User: The target is the DUF4300 domain-containing protein from Streptococcus.

Target sequence: MKNSVTIPKLEKNDQLLFLDNDAIDKGKVFDSQDKEEFDILFSRVPTEATTDVKVHAEKMETFFSQFQFNDKARMLSVVLHDNLDGEYLFVGHVGVLVPADDGFLFVEKLTFEEPYQAIKFASKEDCYKYLGTKYADYTGDGLAKPFIMDNDKWVKL

Starting minibinder sequence: MTVFEEFLEVIRELFKTPEFKKFSPEQQNMARNLMFDALEFFKRNGGDEKALEDYFDRVVDSFGDDGGYVRTVFRIFMSLLRELLSR

A model of the two together, with the target as the first chain:
Amino acid sequence: MKNSVTIPKLEKNDQLLFLDNDAIDKGKVFDSQDKEEFDILFSRVPTEATTDVKVHAEKMETFFSQFQFNDKARMLSVVLHDNLDGEYLFVGHVGVLVPADDGFLFVEKLTFEEPYQAIKFASKEDCYKYLGTKYADYTGDGLAKPFIMDNDKWVKL
Amino acid sequence: MTVFEEFLEVIRELFKTPEFKKFSPEQQNMARNLMFDALEFFKRNGGDEKALEDYFDRVVDSFGDDGGYVRTVFRIFMSLLRELLSR
């Protein structure tokens, strides 16, 4: 349910989304076929037992290459390595980055039971740093560090 | 071991329980996503157990009639977490 939205929870955030028509239009929700693709997109991806982020990032680039992403309303995702019941990669967090007149607007749902947040960034790189810092302490035995995908491309920090 | 590593260990123990293993693959995937979201909430709220329980109650309420398995997952998790923290 990472991209699901309940109407009552969005009403406080809808003003931000509606008041920036360019960001809302470029980050708009896809139709029902796109929602089915999103379900597949957020599936766990089998991976190797390694802490080498490059190995995992290449697998995610290959997995994401089967989808079509928007060149302007970009999906930014934080990929997590999970070894709790096998070795898997999954999208642990996601948001949409859209161009704005003087930078970028990043729209994210904080967690399942928290509202959407919109953050203005001067650059894509500032948004990458925000996401990297937010997940920097996700660690554990045998876990690779979290990494960021911009659409289907690994963001090498 | 950090508090967040402890949270992950409790998630691992949850996934080993017979109760969790009998849920459908779809229910198990949802529970995994919910537990990782809960970890992010827990971190942002300074590891506050009461805040976490309140968060879990809100998640269960959002599921409505379909929330039975979600409540079970959260109850088992909290029981395991309390046992770990009491040591």
């Amino acid at each position: 349910m990472k991209n699901s939205v309940t109407i009552p929870k969005l009403e406080k955030n809808d003003q931000l989304l509606f008041l920036d028509n360019d960001a809302i239009d470029k980050g708009k929700v896809f139709d029902s076929q796109d929602k089915e693709e999103f379900d597949i997109l957020f599936s766990r991806v089998p991976t190797e037992a390694t802490t080498d982020v490059k190995v995992h990032a290449e697998k995610m680039e290959t997995f994401f290459s089967q989808f079509q992403f928007n060149d302007k309303a970009r999906m930014l995702s934080v990929v997590l390595h999970d070894n709790l019941d096998g070795e898997y990669l999954f999208v642990g967090h996601v948001g949409v980055l859209v161009p704005a007149d003087d930078g970028f607007l990043f729209v994210e749902k904080l967690t399942f039971e928290e509202p959407y947040q919109a953050i203005k960034f001067a650059s894509k790189e500032d948004c990458y740093k925000y996401l990297g810092t937010k997940y920097a302490d996700y660690t554990g035995d045998g876990l690779a560090k979290p990494f960021i995908m911009d659409n289907d491309k690994w963001v090498k920090l | 071991m950090t508090v967040f590593e402890e949270f992950l260990e409790v998630i691992r123990e949850l996934f080993k329980t017979p109760e969790f293993k009998k849920f459908s693959p779809e229910q198990q995937n949802m529970a995994r996503n919910l537990m990782f979201d809960a970890l992010e909430f827990f971190k942002r709220n300074g590891g506050d157990e009461k805040a976490l329980e309140d968060y879990f109650d809100r998640v269960v309420d959002s599921f409505g009639d379909d929330g039975g398995y979600v409540r079970t997952v959260f109850r088992i998790f909290m029981s395991l977490l309390r046992e770990l923290l009491s040591r």

All structures and binding effects here are computed, not measured, and reflect how a structure prediction model judges the interface.

The first trial is L34F, at a helix 3 leucine of the binder that rests against target F112. What happens?

Model: By the model, the design is about as likely to bind as before, so the parent sequence stays. F34 makes no consistent contact with the target, which suggests that this leucine's contact with F112 is dispensable.

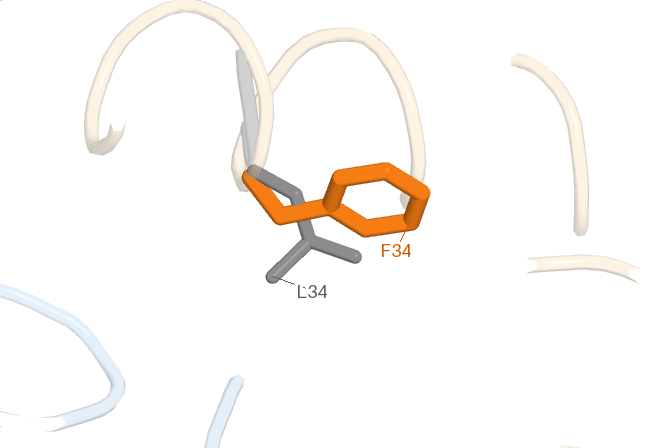
L34F, with the old binder overlaid on the new pose, the old side chain gray and the new one orange; target residues, blue in close-ups, are too distant to appear here. Throughout, dashed lines are the polar contacts of just the one model drawn; only those that persist from model to model count as bonds in the text.

User: In helix 4, binder S62 hydrogen-bonds to target E113. What does S62H do?

Model: The predicted chance of binding hardly moves, and serine stays. H62 keeps the bond to E113 and adds contact with target F112, while binder R32 loses touch with target R44. Histidine seems to do much the same job as serine.

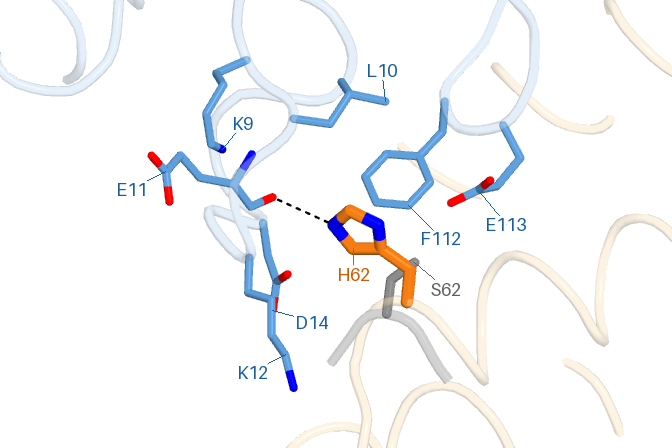
S62H, with target F112, E113 and neighbors including K9 and K12.

User: What about F41K? Binder F41, in helix 3, lies against target E114.

Model: The model makes this design far less likely to bind, and the change is dropped. It cannot place the binder reliably, so there are no new contacts to explain the result. Lysine might seem a natural partner for glutamate, but the ring may be needed to support the binder's fold or the shape of this surface.

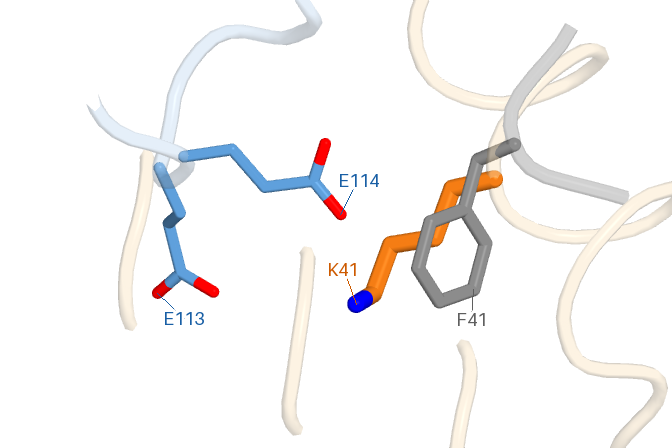
F41K, with target E113 and E114.

User: Binder M30, also in helix 3, touches target M1. How does M30L fare?

Model: It is neither more nor less likely to bind, by the model, and is not kept. L30 has no lasting partner on the target, so the contact with the end of the target chain probably contributes little.

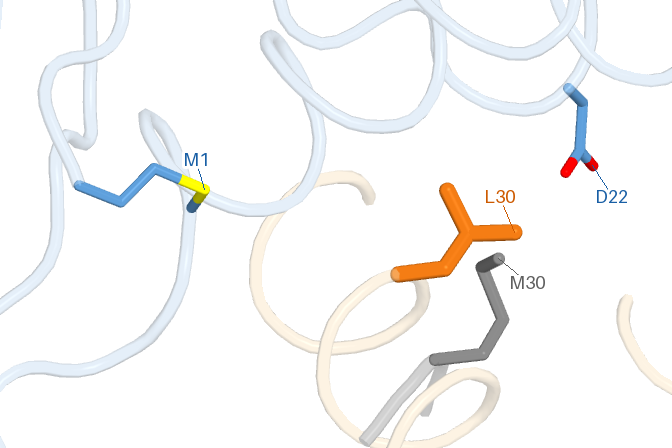
M30L, with target M1 and D22.

User: N33H changes a helix 3 asparagine of the binder that has no regular contact with the target. What is the result?

Model: The design is more likely to bind, by the model, and becomes the parent sequence. H33 hydrogen-bonds to the backbone of target F42 and nestles against target F42 and F90. Histidine offers both a flat ring and polar nitrogens, which plausibly suits an aromatic patch with an accessible backbone group.

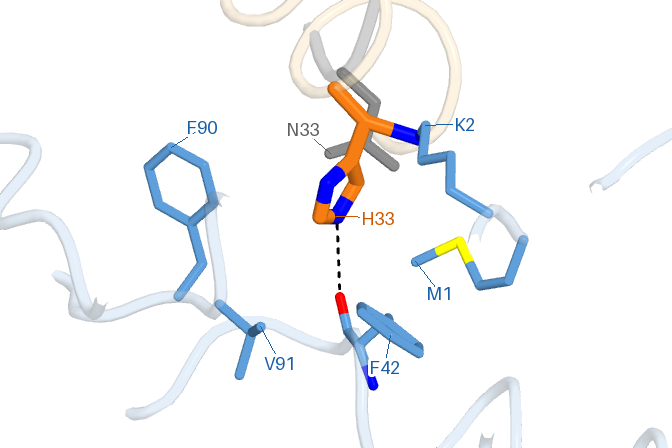
N33H, with target F42, F90, V91, M1 and K2.

User: Binder F63, in helix 4, leans on target F112. What comes of F63I?

Model: Binding looks about equally likely to the model, so phenylalanine remains. I63 still reaches F112, suggesting that a branched hydrophobic side chain can stand in for the ring.

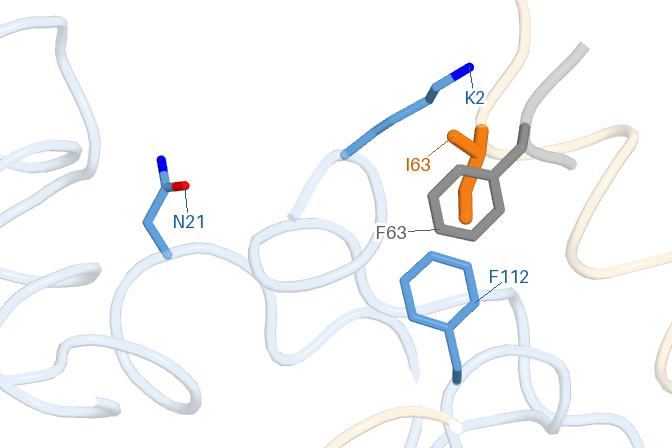
F63I, with target F112, K2 and N21.

User: In helix 1, binder I11 only grazes target L84. And with I11V?

Model: The model sees no real difference in the likelihood of binding, and the parent sequence keeps isoleucine. V11 brushes L84 just as lightly, so trimming one carbon appears to cost little.

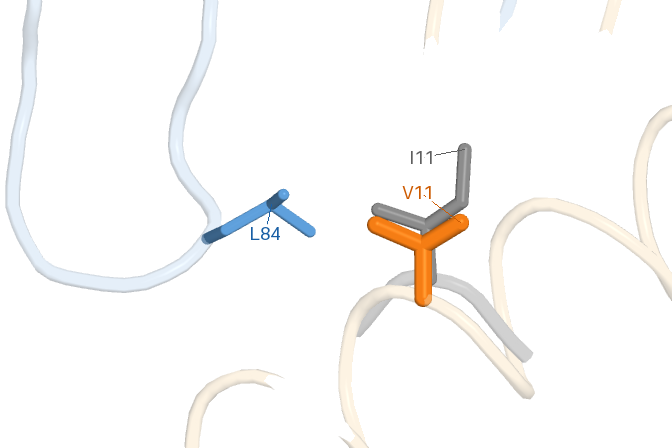
I11V, with target L84.

User: How about R58Q, where the binder's helix 4 arginine lies along target E113?

Model: This design is predicted to be about as likely to bind as the parent sequence, and is set aside. Q58 lies along E113 too. The arginine shows no salt bridge there, which may be why its charge is not missed.

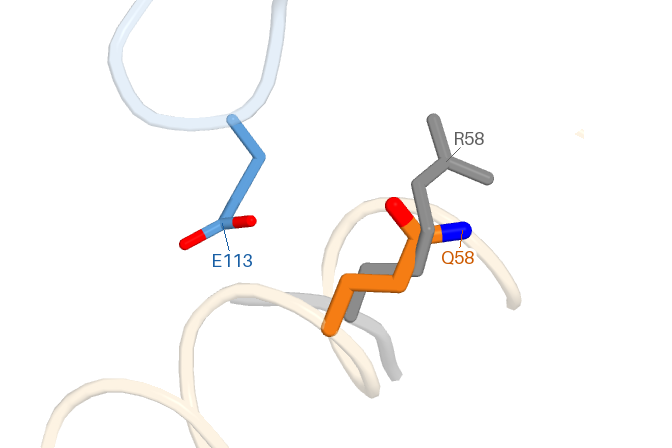
R58Q, with target E113.

User: Binder F15, in helix 1, sits against target L84. What does F15Y bring?

Model: Binding becomes more likely, by the model, and Y15 joins H33 in the parent sequence. The tyrosine keeps the L84 contact, touches target D85 and hydrogen-bonds to target D82. Elsewhere, binder F36 meets D82, binder L39 meets target Y138, and binder Y55 bonds to the backbone of target E113, while binder R12 loses its hydrogen bond to target N83. A ring tipped with a hydroxyl probably fits this mix of hydrophobic and acidic residues.

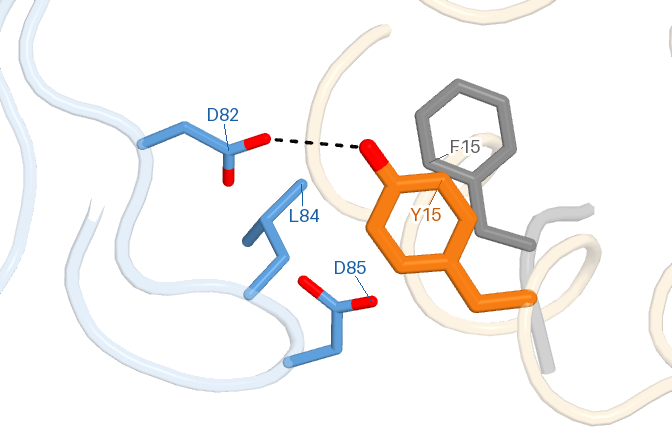
F15Y, with target D82, L84 and D85.

User: Binder L39, in helix 3, now touches target Y138. What happens with L39Y?

Model: By the model, the design is far more likely to bind, and the change is carried forward with H33 and Y15. Y39 lies against target D137 and Y138 and hydrogen-bonds to D137, while binder R32 gains contact with target F90. The likely reason is that tyrosine preserves the packing while reaching an acidic group that leucine cannot bond to.

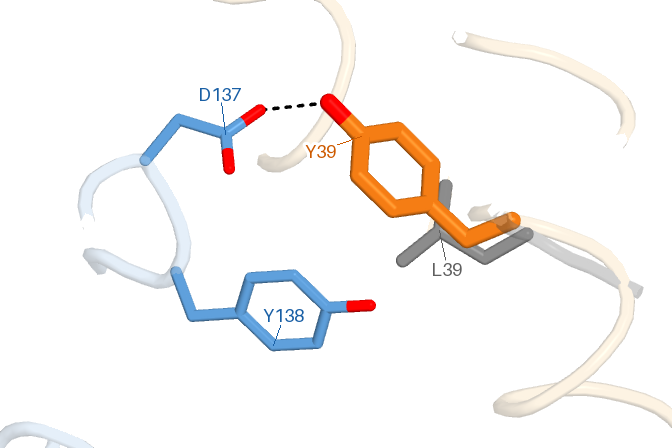
L39Y, with target D137 and Y138.

User: In helix 1, binder F4 rests on target Y138 and T139. How does F4D turn out?

Model: The predicted likelihood of binding falls sharply, so F4 stays. D4 has no persistent target contact. Binder F36 picks up Y138, but the hydrogen bonds from binder Y15 to target D82 and binder Y39 to target D137 disappear, as does binder R32's contact with target F90. Replacing a large ring with a short acid near an acidic loop probably unsettles the wider interface.

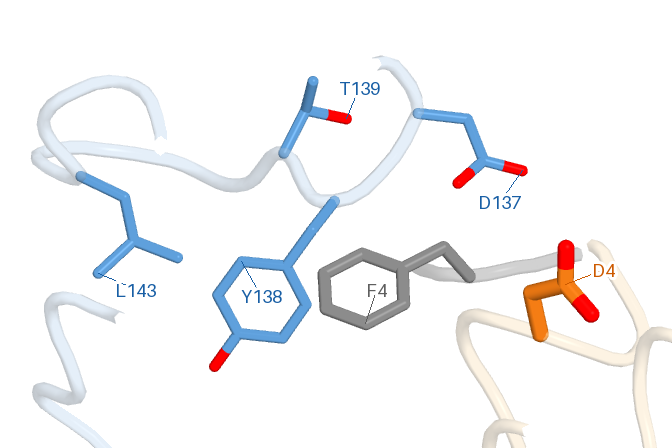
F4D, with target D137, Y138, T139 and L143.

User: Binder S62 still has its hydrogen bond to target E113. What about S62K?

Model: The design is no more or less likely to bind, by the model, and serine is retained. K62 forms a salt bridge with E113 and also touches target D22 and F112, while binder F4 adds contact with target D137. Serine, histidine and lysine all engage E113 with similar results, perhaps because extra contacts here compete with water.

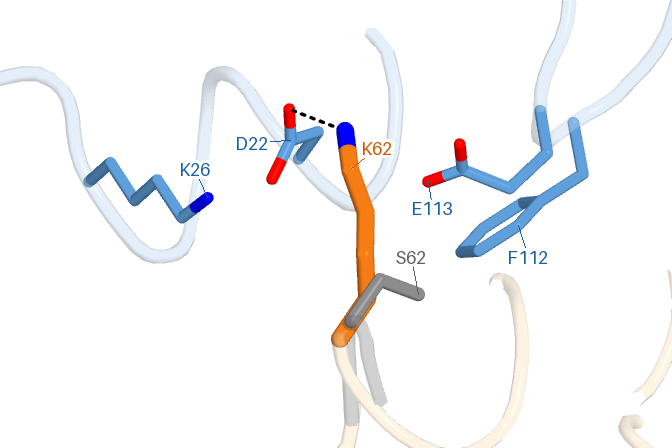
S62K, with target D22, K26, F112 and E113.

User: Binder R32, in helix 3, contacts target F90 and R44, the latter despite their shared positive charge. What does R32D do?

Model: It leaves the design less likely to bind, by the model, and is not adopted. D32 keeps the F90 contact but sits near another like charge, target D82. Binder Y15 loses its bond to D82 and its contact with target D85, and binder F36 also parts from D82. Binder F4 gains target D137 and L143, and binder R12 bonds to the backbone of target N83, apparently without compensating. Repulsion from the acidic loop may cost more than arginine's closeness to R44.

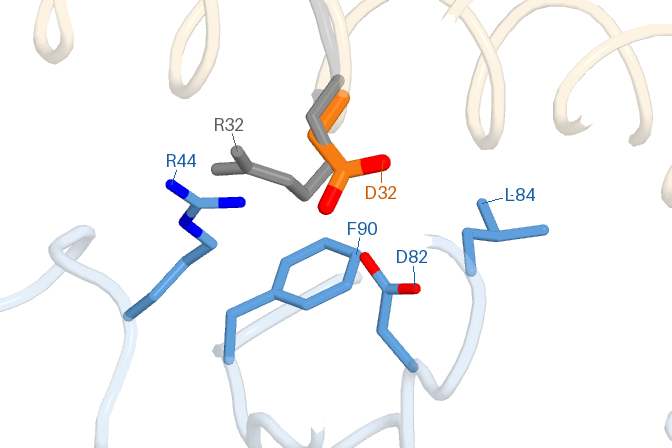
R32D, with target R44, D82, L84 and F90.

User: With binder F63 against target F112, what is the effect of F63Y?

Model: The model's estimate of the chance of binding is essentially unchanged, as is the parent sequence. Y63 keeps the F112 contact without forming a hydrogen bond to the target, and binder F4 picks up target D137. Phenylalanine, isoleucine and tyrosine all seem to supply enough hydrophobic surface.

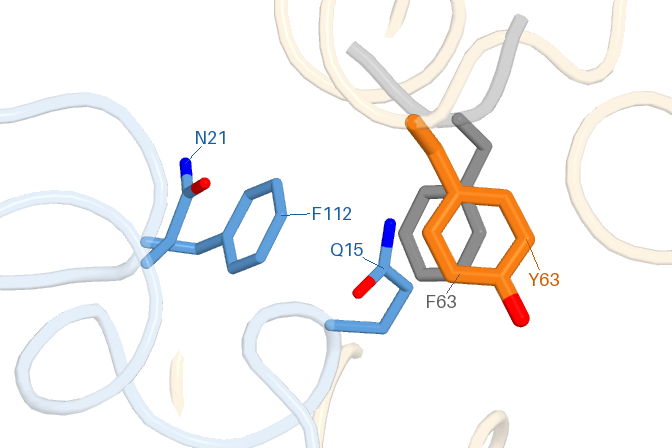
F63Y, with target F112, Q15 and N21.

User: In the current parent sequence, binder I11 sits properly against target L84. How does I11R fare?

Model: Binding is less likely, by the model, so isoleucine stays. R11 keeps L84 and forms a salt bridge with target D82, but binder Y15 and F36 both lose their hold on D82. Binder R32 trades target F90 for a salt bridge with target D85, while binder F4 gains target L143 and F36 gains target Y138. The long, charged arginine probably disturbs the ring contacts around D82, whereas the compact valine was tolerated in an earlier parent sequence.

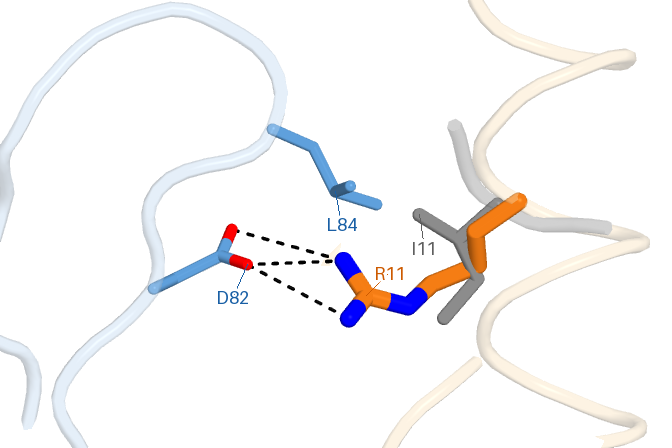
I11R, with target D82 and L84.

User: Binder F36, in helix 3, touches target L80, D82 and F90. What follows from F36A?

Model: The design is far less likely to bind, by the model, and the change is discarded. A36 reaches only F90. Helix 1 of the binder also rearranges its contacts: F4 gives up target Y138 and T139 to L8, I11 leaves target L84, and R12 bonds to target N83. Removing the ring likely leaves a hollow that alanine cannot fill.

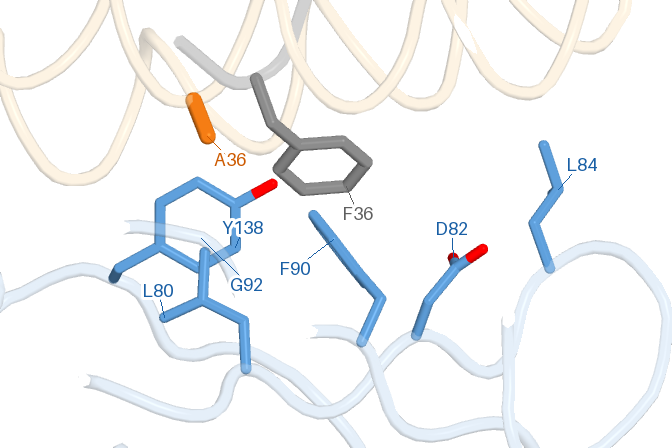
F36A, with target L80, D82, L84, F90, G92 and Y138.

User: Which design comes out best, and what does this target want from a binder?

Model: The best carries N33H, F15Y and L39Y. By the model, it is far more likely to bind than the starting design, and its interface is predicted with confidence.

Final sequence: MTVFEEFLEVIRELYKTPEFKKFSPEQQNMARHLMFDAYEFFKRNGGDEKALEDYFDRVVDSFGDDGGYVRTVFRIFMSLLRELLSR

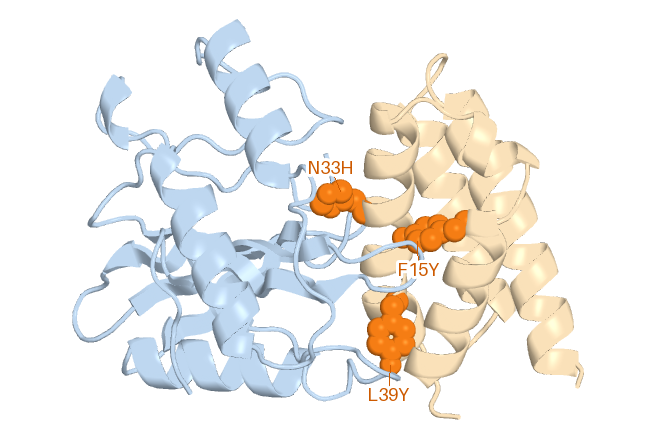
The whole final complex, with the target pale blue, the binder pale orange and the side chains that differ from the start as orange spheres.

The predictions favor rings at several binder positions. Large hydrophobic rings suit F36, against target L80, D82 and F90, and F4, against target Y138 and T139. F41 also matters, for less clear reasons. Where the target offers a hydrogen-bond partner beside a hydrophobic surface, polar rings do well: binder H33 at target F42 and F90, binder Y15 at target D82 and L84, and binder Y39 at target D137 and Y138.

Binder D37 and Y55 bond to the target loop spanning T111 to E113, and binder K43 and R44 pair with target D137 and E114, respectively, though none of these is tested by a change. Binder positions 30, 34, 58, 62 and 63 tolerate the substitutions tried, without predicted gain.

The predictions argue against giving up the rings at binder positions 4, 36 and 41, and against an acid at 32, near target D82. They favor a compact hydrophobic side chain over arginine at 11: a new salt bridge is no assurance of better predicted binding when neighboring contacts are lost.